Client: My target is a CULT domain-containing protein from Desulfobacterales: MLNSFVEDETEDNLSDQEEYIFCRQCHNMITTPAERIEVRGSHRHTFANPHGIVFEIGCFRTVKGCGHAGPVSTDFSWFSGFSWRIAVCIKCLTHLGWLFASPDQGHFHGLILDRLITQ

The starting design is a 64-residue minibinder: MDYKKILEEIAQLDDESFEEKMRIVLRILREEGDEEARYWYRKFRRVYIERLLRRDFPGYPKKQ

How does it sit?

Consultant: The structures and binding effects here are model predictions, so experiments might show something different. The binder's second and third helices meet the target loop around L93, and the third helix continues past target I86 and H95. The binder loop that follows nestles P58 among the target's aromatic W78, W84, W98 and F100. Each round is compared with the parent sequence, the best design up to that point.

Client: What does R30→L/Y41→F do, in the second and third helices?

Consultant: It is predicted to weaken binding. Binder R30 hydrogen-bonds to the backbone of target I90 and K91, whereas leucine has no side-chain donor and only grazes K91. Binder F41 rests more fully against target L93 than tyrosine does. The lost hydrogen bonds are a plausible cause, though the edits are not separated.

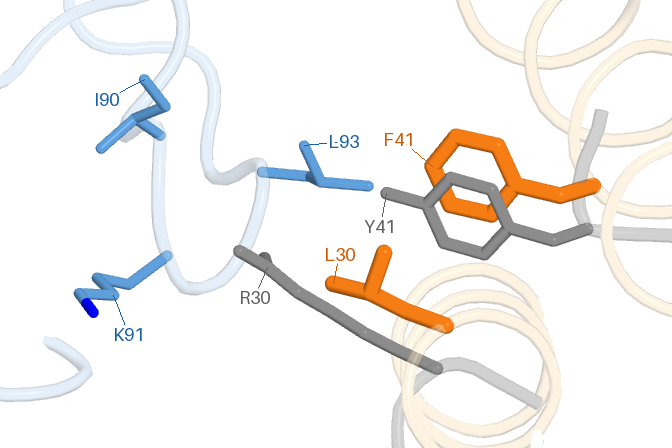
R30→L/Y41→F, with old side chains in gray, new ones in orange, and target I90, K91 and L93 in blue. Only one of the repeated predictions is pictured each time, with dashes for its possible hydrogen bonds; the text counts only contacts that most of the models share.

Client: And R23→Q/Y48→H, in the same helices?

Consultant: That gives a large predicted loss. In the parent sequence, R23 only brushes the target, while Y48 leans on target L93 and hydrogen-bonds to its backbone. The variant cannot be placed reliably. Histidine may be too short to replace tyrosine, but either edit could contribute.

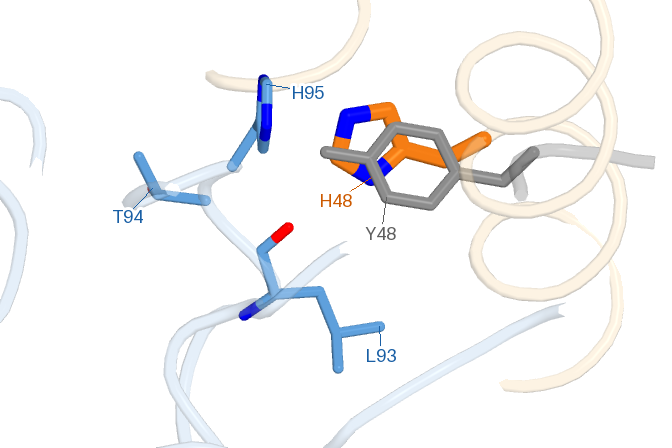
Y48→H beside target L93, T94 and H95.

Client: What about L52→S/D56→S, late in the third helix?

Consultant: Predicted binding is sharply reduced, and no dependable bound arrangement emerges. Both original side chains lie against target H95, with binder D56 also hydrogen-bonding to it and touching target F55. Serines probably leave too much of this surface uncovered.

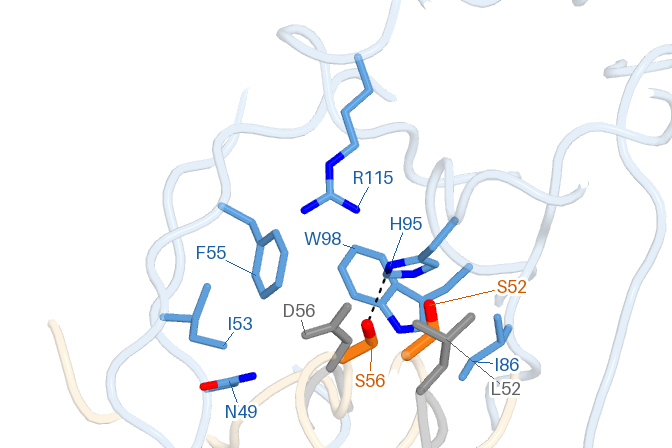
L52→S/D56→S with target residues including F55, I86, H95 and W98.

Client: How does R30→T/I49→M fare?

Consultant: It ranks far lower. Binder I49, on the third helix, normally contacts target A69, and threonine is unlikely to reach the target backbone as R30 does. With the variant's position uncertain, neither edit can be singled out.

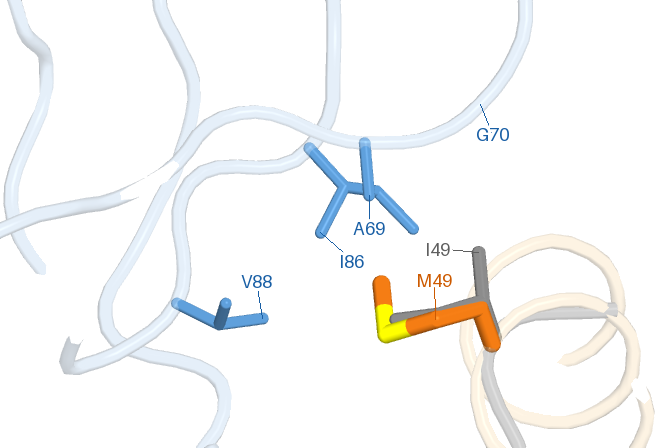
I49→M, overlaid on the earlier design's pose, near target A69, I86 and V88.

Client: What happens with G59→H, in the binder's loop?

Consultant: It is predicted to be strongly deleterious in this parent sequence. The glycine backbone hydrogen-bonds to target F76 and W78, while the histidine variant finds no convincing placement. A larger side chain may not fit among its present neighbours.

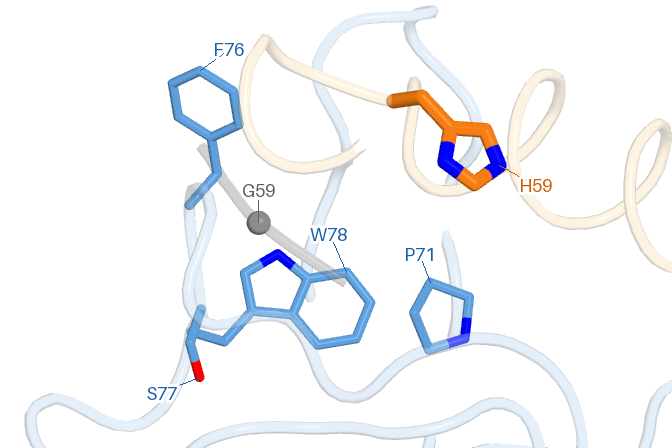
G59→H, overlaid on the earlier design's pose, near target F76, S77 and W78.

Client: And Y60→P, next door?

Consultant: Predicted binding is improved, so this becomes the parent sequence. Tyrosine contacts target F47 and W78 and shares a backbone hydrogen bond with F76. Proline gives those up and rests against F76, while binder K62 picks up target P50. Proline restricts the backbone, so it may hold the loop in a suitable shape.

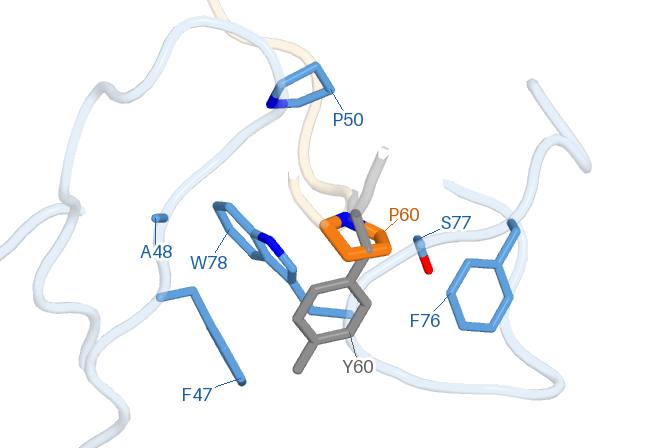
Y60→P with target residues including F47, P50, F76 and W78.

Client: What does L26→Y do in the second helix?

Consultant: It brings a predicted loss. Either side chain touches target L93, and binder Y48 even adds a hydrogen bond to the backbone of target H95. The contacts do not explain this result.

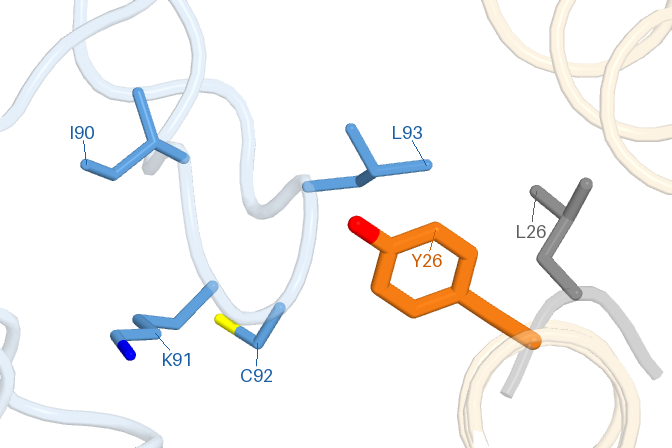
L26→Y beside target I90, K91, C92 and L93.

Client: How about L53→A/G59→H, in the third helix and the loop?

Consultant: The pair is predicted to strengthen binding, and both edits are carried forward. Alanine keeps leucine's contacts with target W84 and I86. Binder H59 retains the backbone hydrogen bond to target W78, adds contacts with P50, F76, S77 and W84, and hydrogen-bonds to W84. Binder F57 and P60 gain target H51 and W78 respectively, while binder K62 leaves P50.

Since binder positions 53 and 59 both touch W84, alanine may make room for histidine. However, P60 is also new since the round with G59→H alone and could matter too.

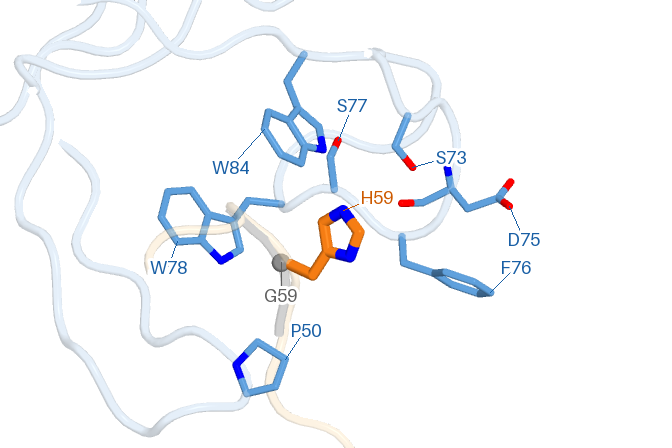
G59→H among target residues including P50, F76, W78 and W84.

Client: What about P61→T, further along the loop?

Consultant: Predicted binding is essentially unchanged, and P61 stays. Both residues lie against target A48 and N49. Binder H59 trades its contact with target S77 for a hydrogen bond to the F76 backbone, with no evident net benefit.

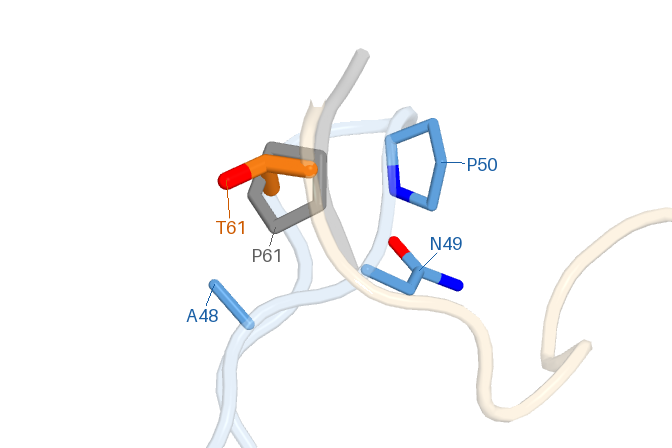
P61→T beside target A48, N49 and P50.

Client: And P58→E, in the same loop?

Consultant: It is predicted to weaken binding greatly, leaving no trustworthy pose. Proline sits among target W78, W84, W98 and F100, with a backbone hydrogen bond to W78. Burying a charged carboxylate among those rings is likely to be costly.

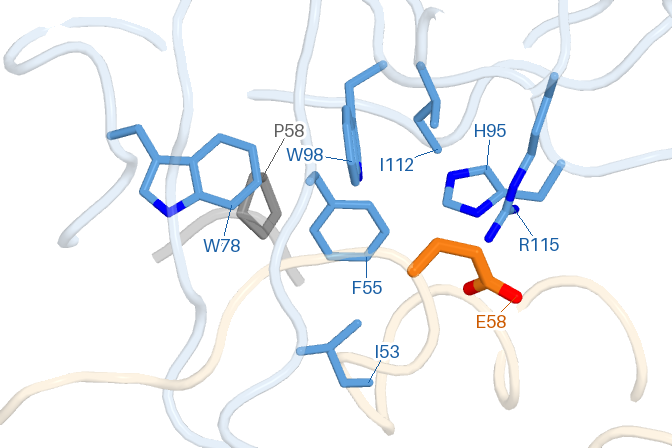
P58→E, overlaid on the earlier design's pose, with target residues including W78, H95 and W98.

Client: What does P58→I do?

Consultant: This also ranks far lower, with the binder's placement unresolved. Hydrophobicity alone therefore seems insufficient. The aromatic pocket probably favors proline's compact ring, the backbone shape it imposes, or both.

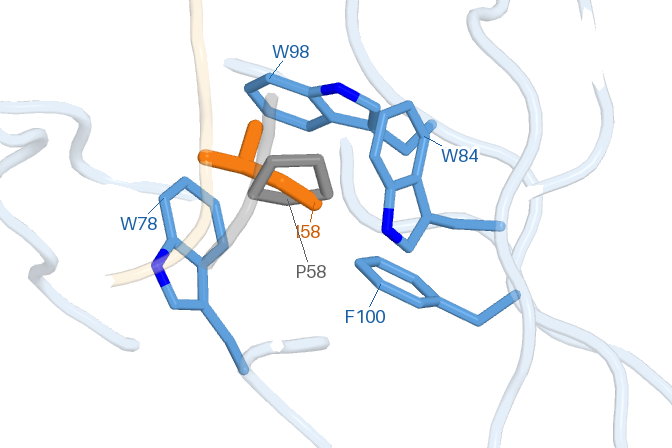
P58→I with target W78, W84, W98 and F100.

Client: How does P61→S compare with the parent sequence?

Consultant: It is predicted to be about neutral and is not kept. Serine preserves the contacts with target A48 and N49 and adds a hydrogen bond to the N49 backbone, while binder H59 makes the same trade as with threonine. A new hydrogen bond may gain little when it replaces one with water.

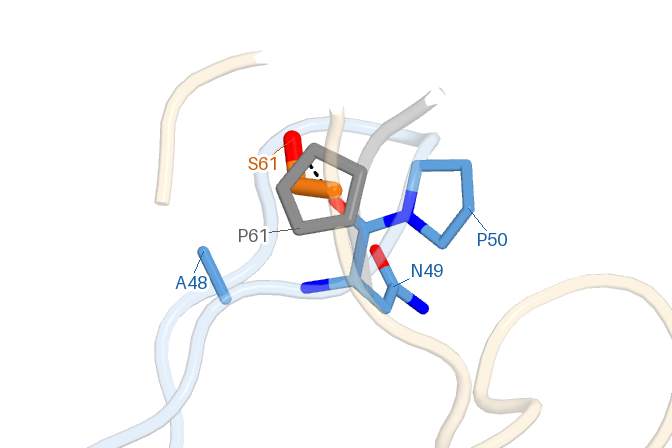
P61→S beside target A48, N49 and P50.

Client: What about L52→Q, in the third helix?

Consultant: Predicted binding is reduced. Leucine lies against target I86 and H95. Glutamine leaves I86, touches T94 and H95, and hydrogen-bonds to the backbone of L93 and H95. Binder R23, R30 and R45 gain contacts, but binder Y48 and D56 lose their hydrogen bonds to target L93 and W98, and binder A53 leaves target W84. The polar side chain appears to unsettle a helix that leucine seats better.

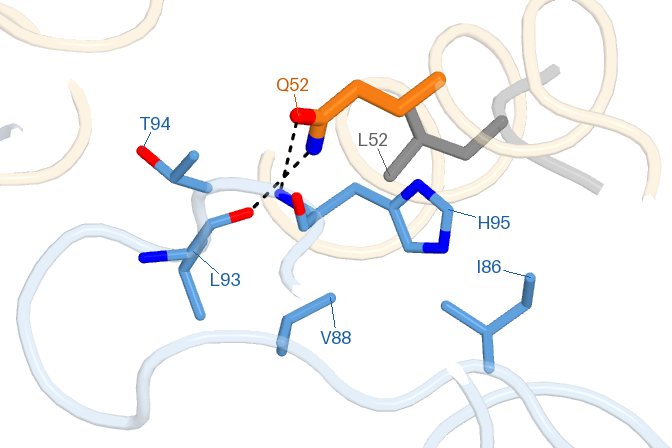
L52→Q with target I86, V88, L93, T94 and H95.

Client: And Y41→N/A53→L, both in that helix?

Consultant: The predicted loss is large. Binder Y41 only skims target L93, and asparagine makes no lasting contact. Leucine touches target W84 and I86 as alanine does, but binder H59 no longer rests against W84. This fits the idea that L53 and H59 compete for space, although an effect of N41 cannot be excluded.

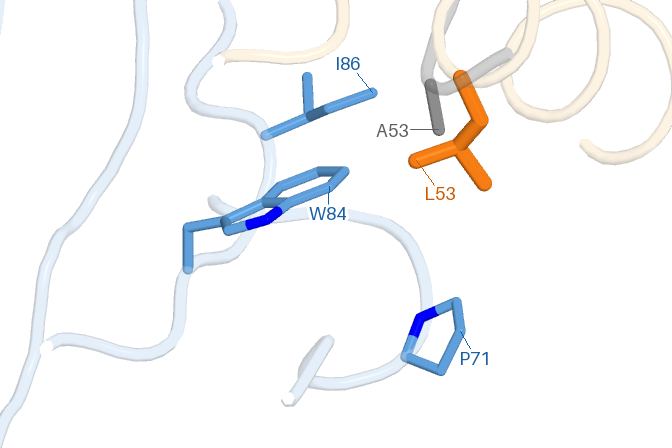
A53→L near target P71, W84 and I86.

Client: What does R55→Y do, near the helix's end?

Consultant: It is predicted to be strongly deleterious. The backbone hydrogen bond to target N49 survives, but the side chain moves from target I53 to H51. Removing a positive charge near target R115 might be expected to help, so losing the I53 contact, or accommodating a rigid ring, may outweigh that relief.

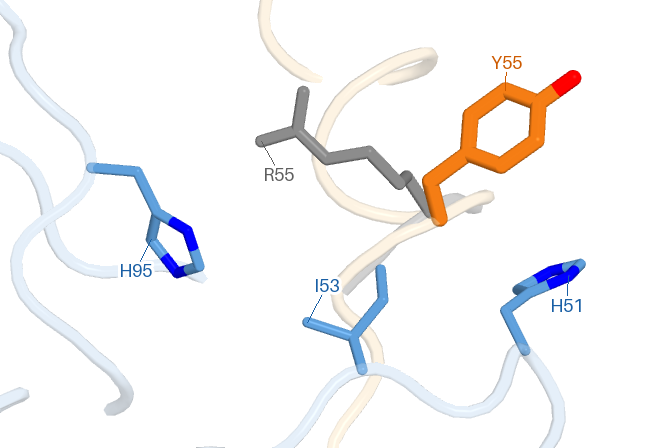
R55→Y with target H51, I53 and H95.

Client: And D56→Y, beside it?

Consultant: That is a predicted gain, and it joins the parent sequence. Tyrosine gives up aspartate's hydrogen bond to target H95 but still contacts F55 and H95, keeps the backbone hydrogen bond to W98, and reaches I53. Its ring plausibly covers this largely nonpolar patch better. Binder R55 also no longer sits close to target R115, which may ease repulsion. Elsewhere, binder A53 leaves target I86, and binder H59 exchanges target S77 for a hydrogen bond to the F76 backbone.

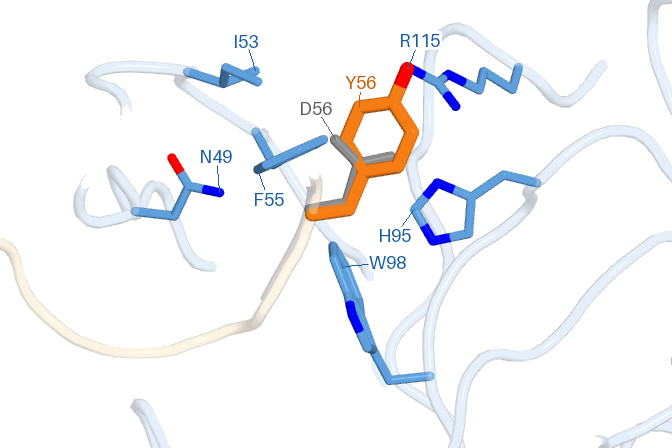
D56→Y with target residues including I53, F55, H95 and W98.

Client: What about R54→S, in the same helix?

Consultant: It ranks about level, so R54 stays. Either residue hydrogen-bonds to target H51 through its own backbone, which probably explains why the side chain matters little.

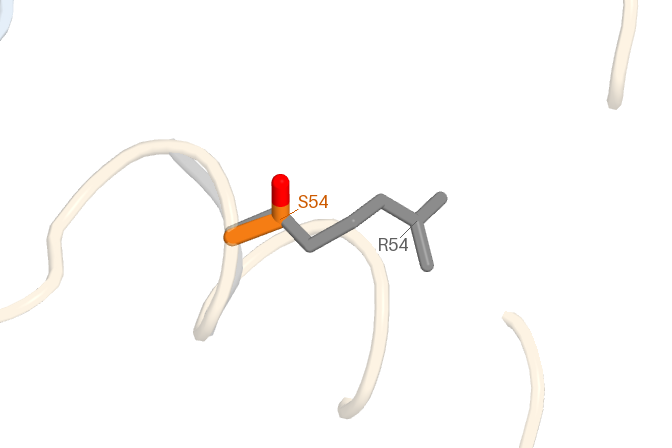
R54→S, with no target residue near enough to be drawn.

Client: Which design is best overall?

Consultant: The one carrying L53→A/D56→Y/G59→H/Y60→P, which ranks far higher than the start and has a confidently predicted interface: MDYKKILEEIAQLDDESFEEKMRIVLRILREEGDEEARYWYRKFRRVYIERLARRYFPHPPKKQ

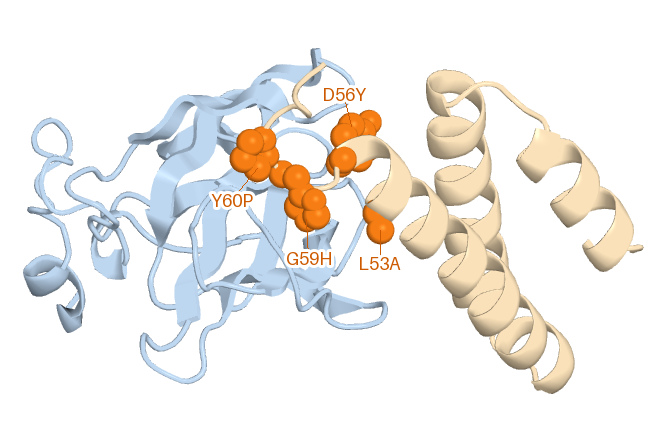
The whole final complex, with the target in pale blue, the binder in pale orange, and side chains that differ from the start as orange spheres.

Client: So what does this target want from a binder?

Consultant: The predictions favor proline at binder position 58, in the pocket formed by target W78, W84, W98 and F100. Around it, the backbone of binder residues 54 to 59 hydrogen-bonds to the target, and binder F57 covers target P50, H51 and W84. They also favor tyrosine at 56 against target I53, F55 and H95, nonpolar leucine at 52 against target I86 and H95, and proline at 60 against target F76 and W78. Histidine at 59 is favored in the company of a small alanine at 53 and that proline.

Along the helices, the predictions support keeping L26 and R55 over tyrosine. Binder R30 and Y48, which hydrogen-bond to the target's backbone, also look worth keeping, though that evidence comes from paired edits. Position 54 tolerates serine, and 61 tolerates serine or threonine. The predictions argue against replacing P58 with glutamate or isoleucine, making position 52 polar, or pairing H59 with a bulky leucine at 53.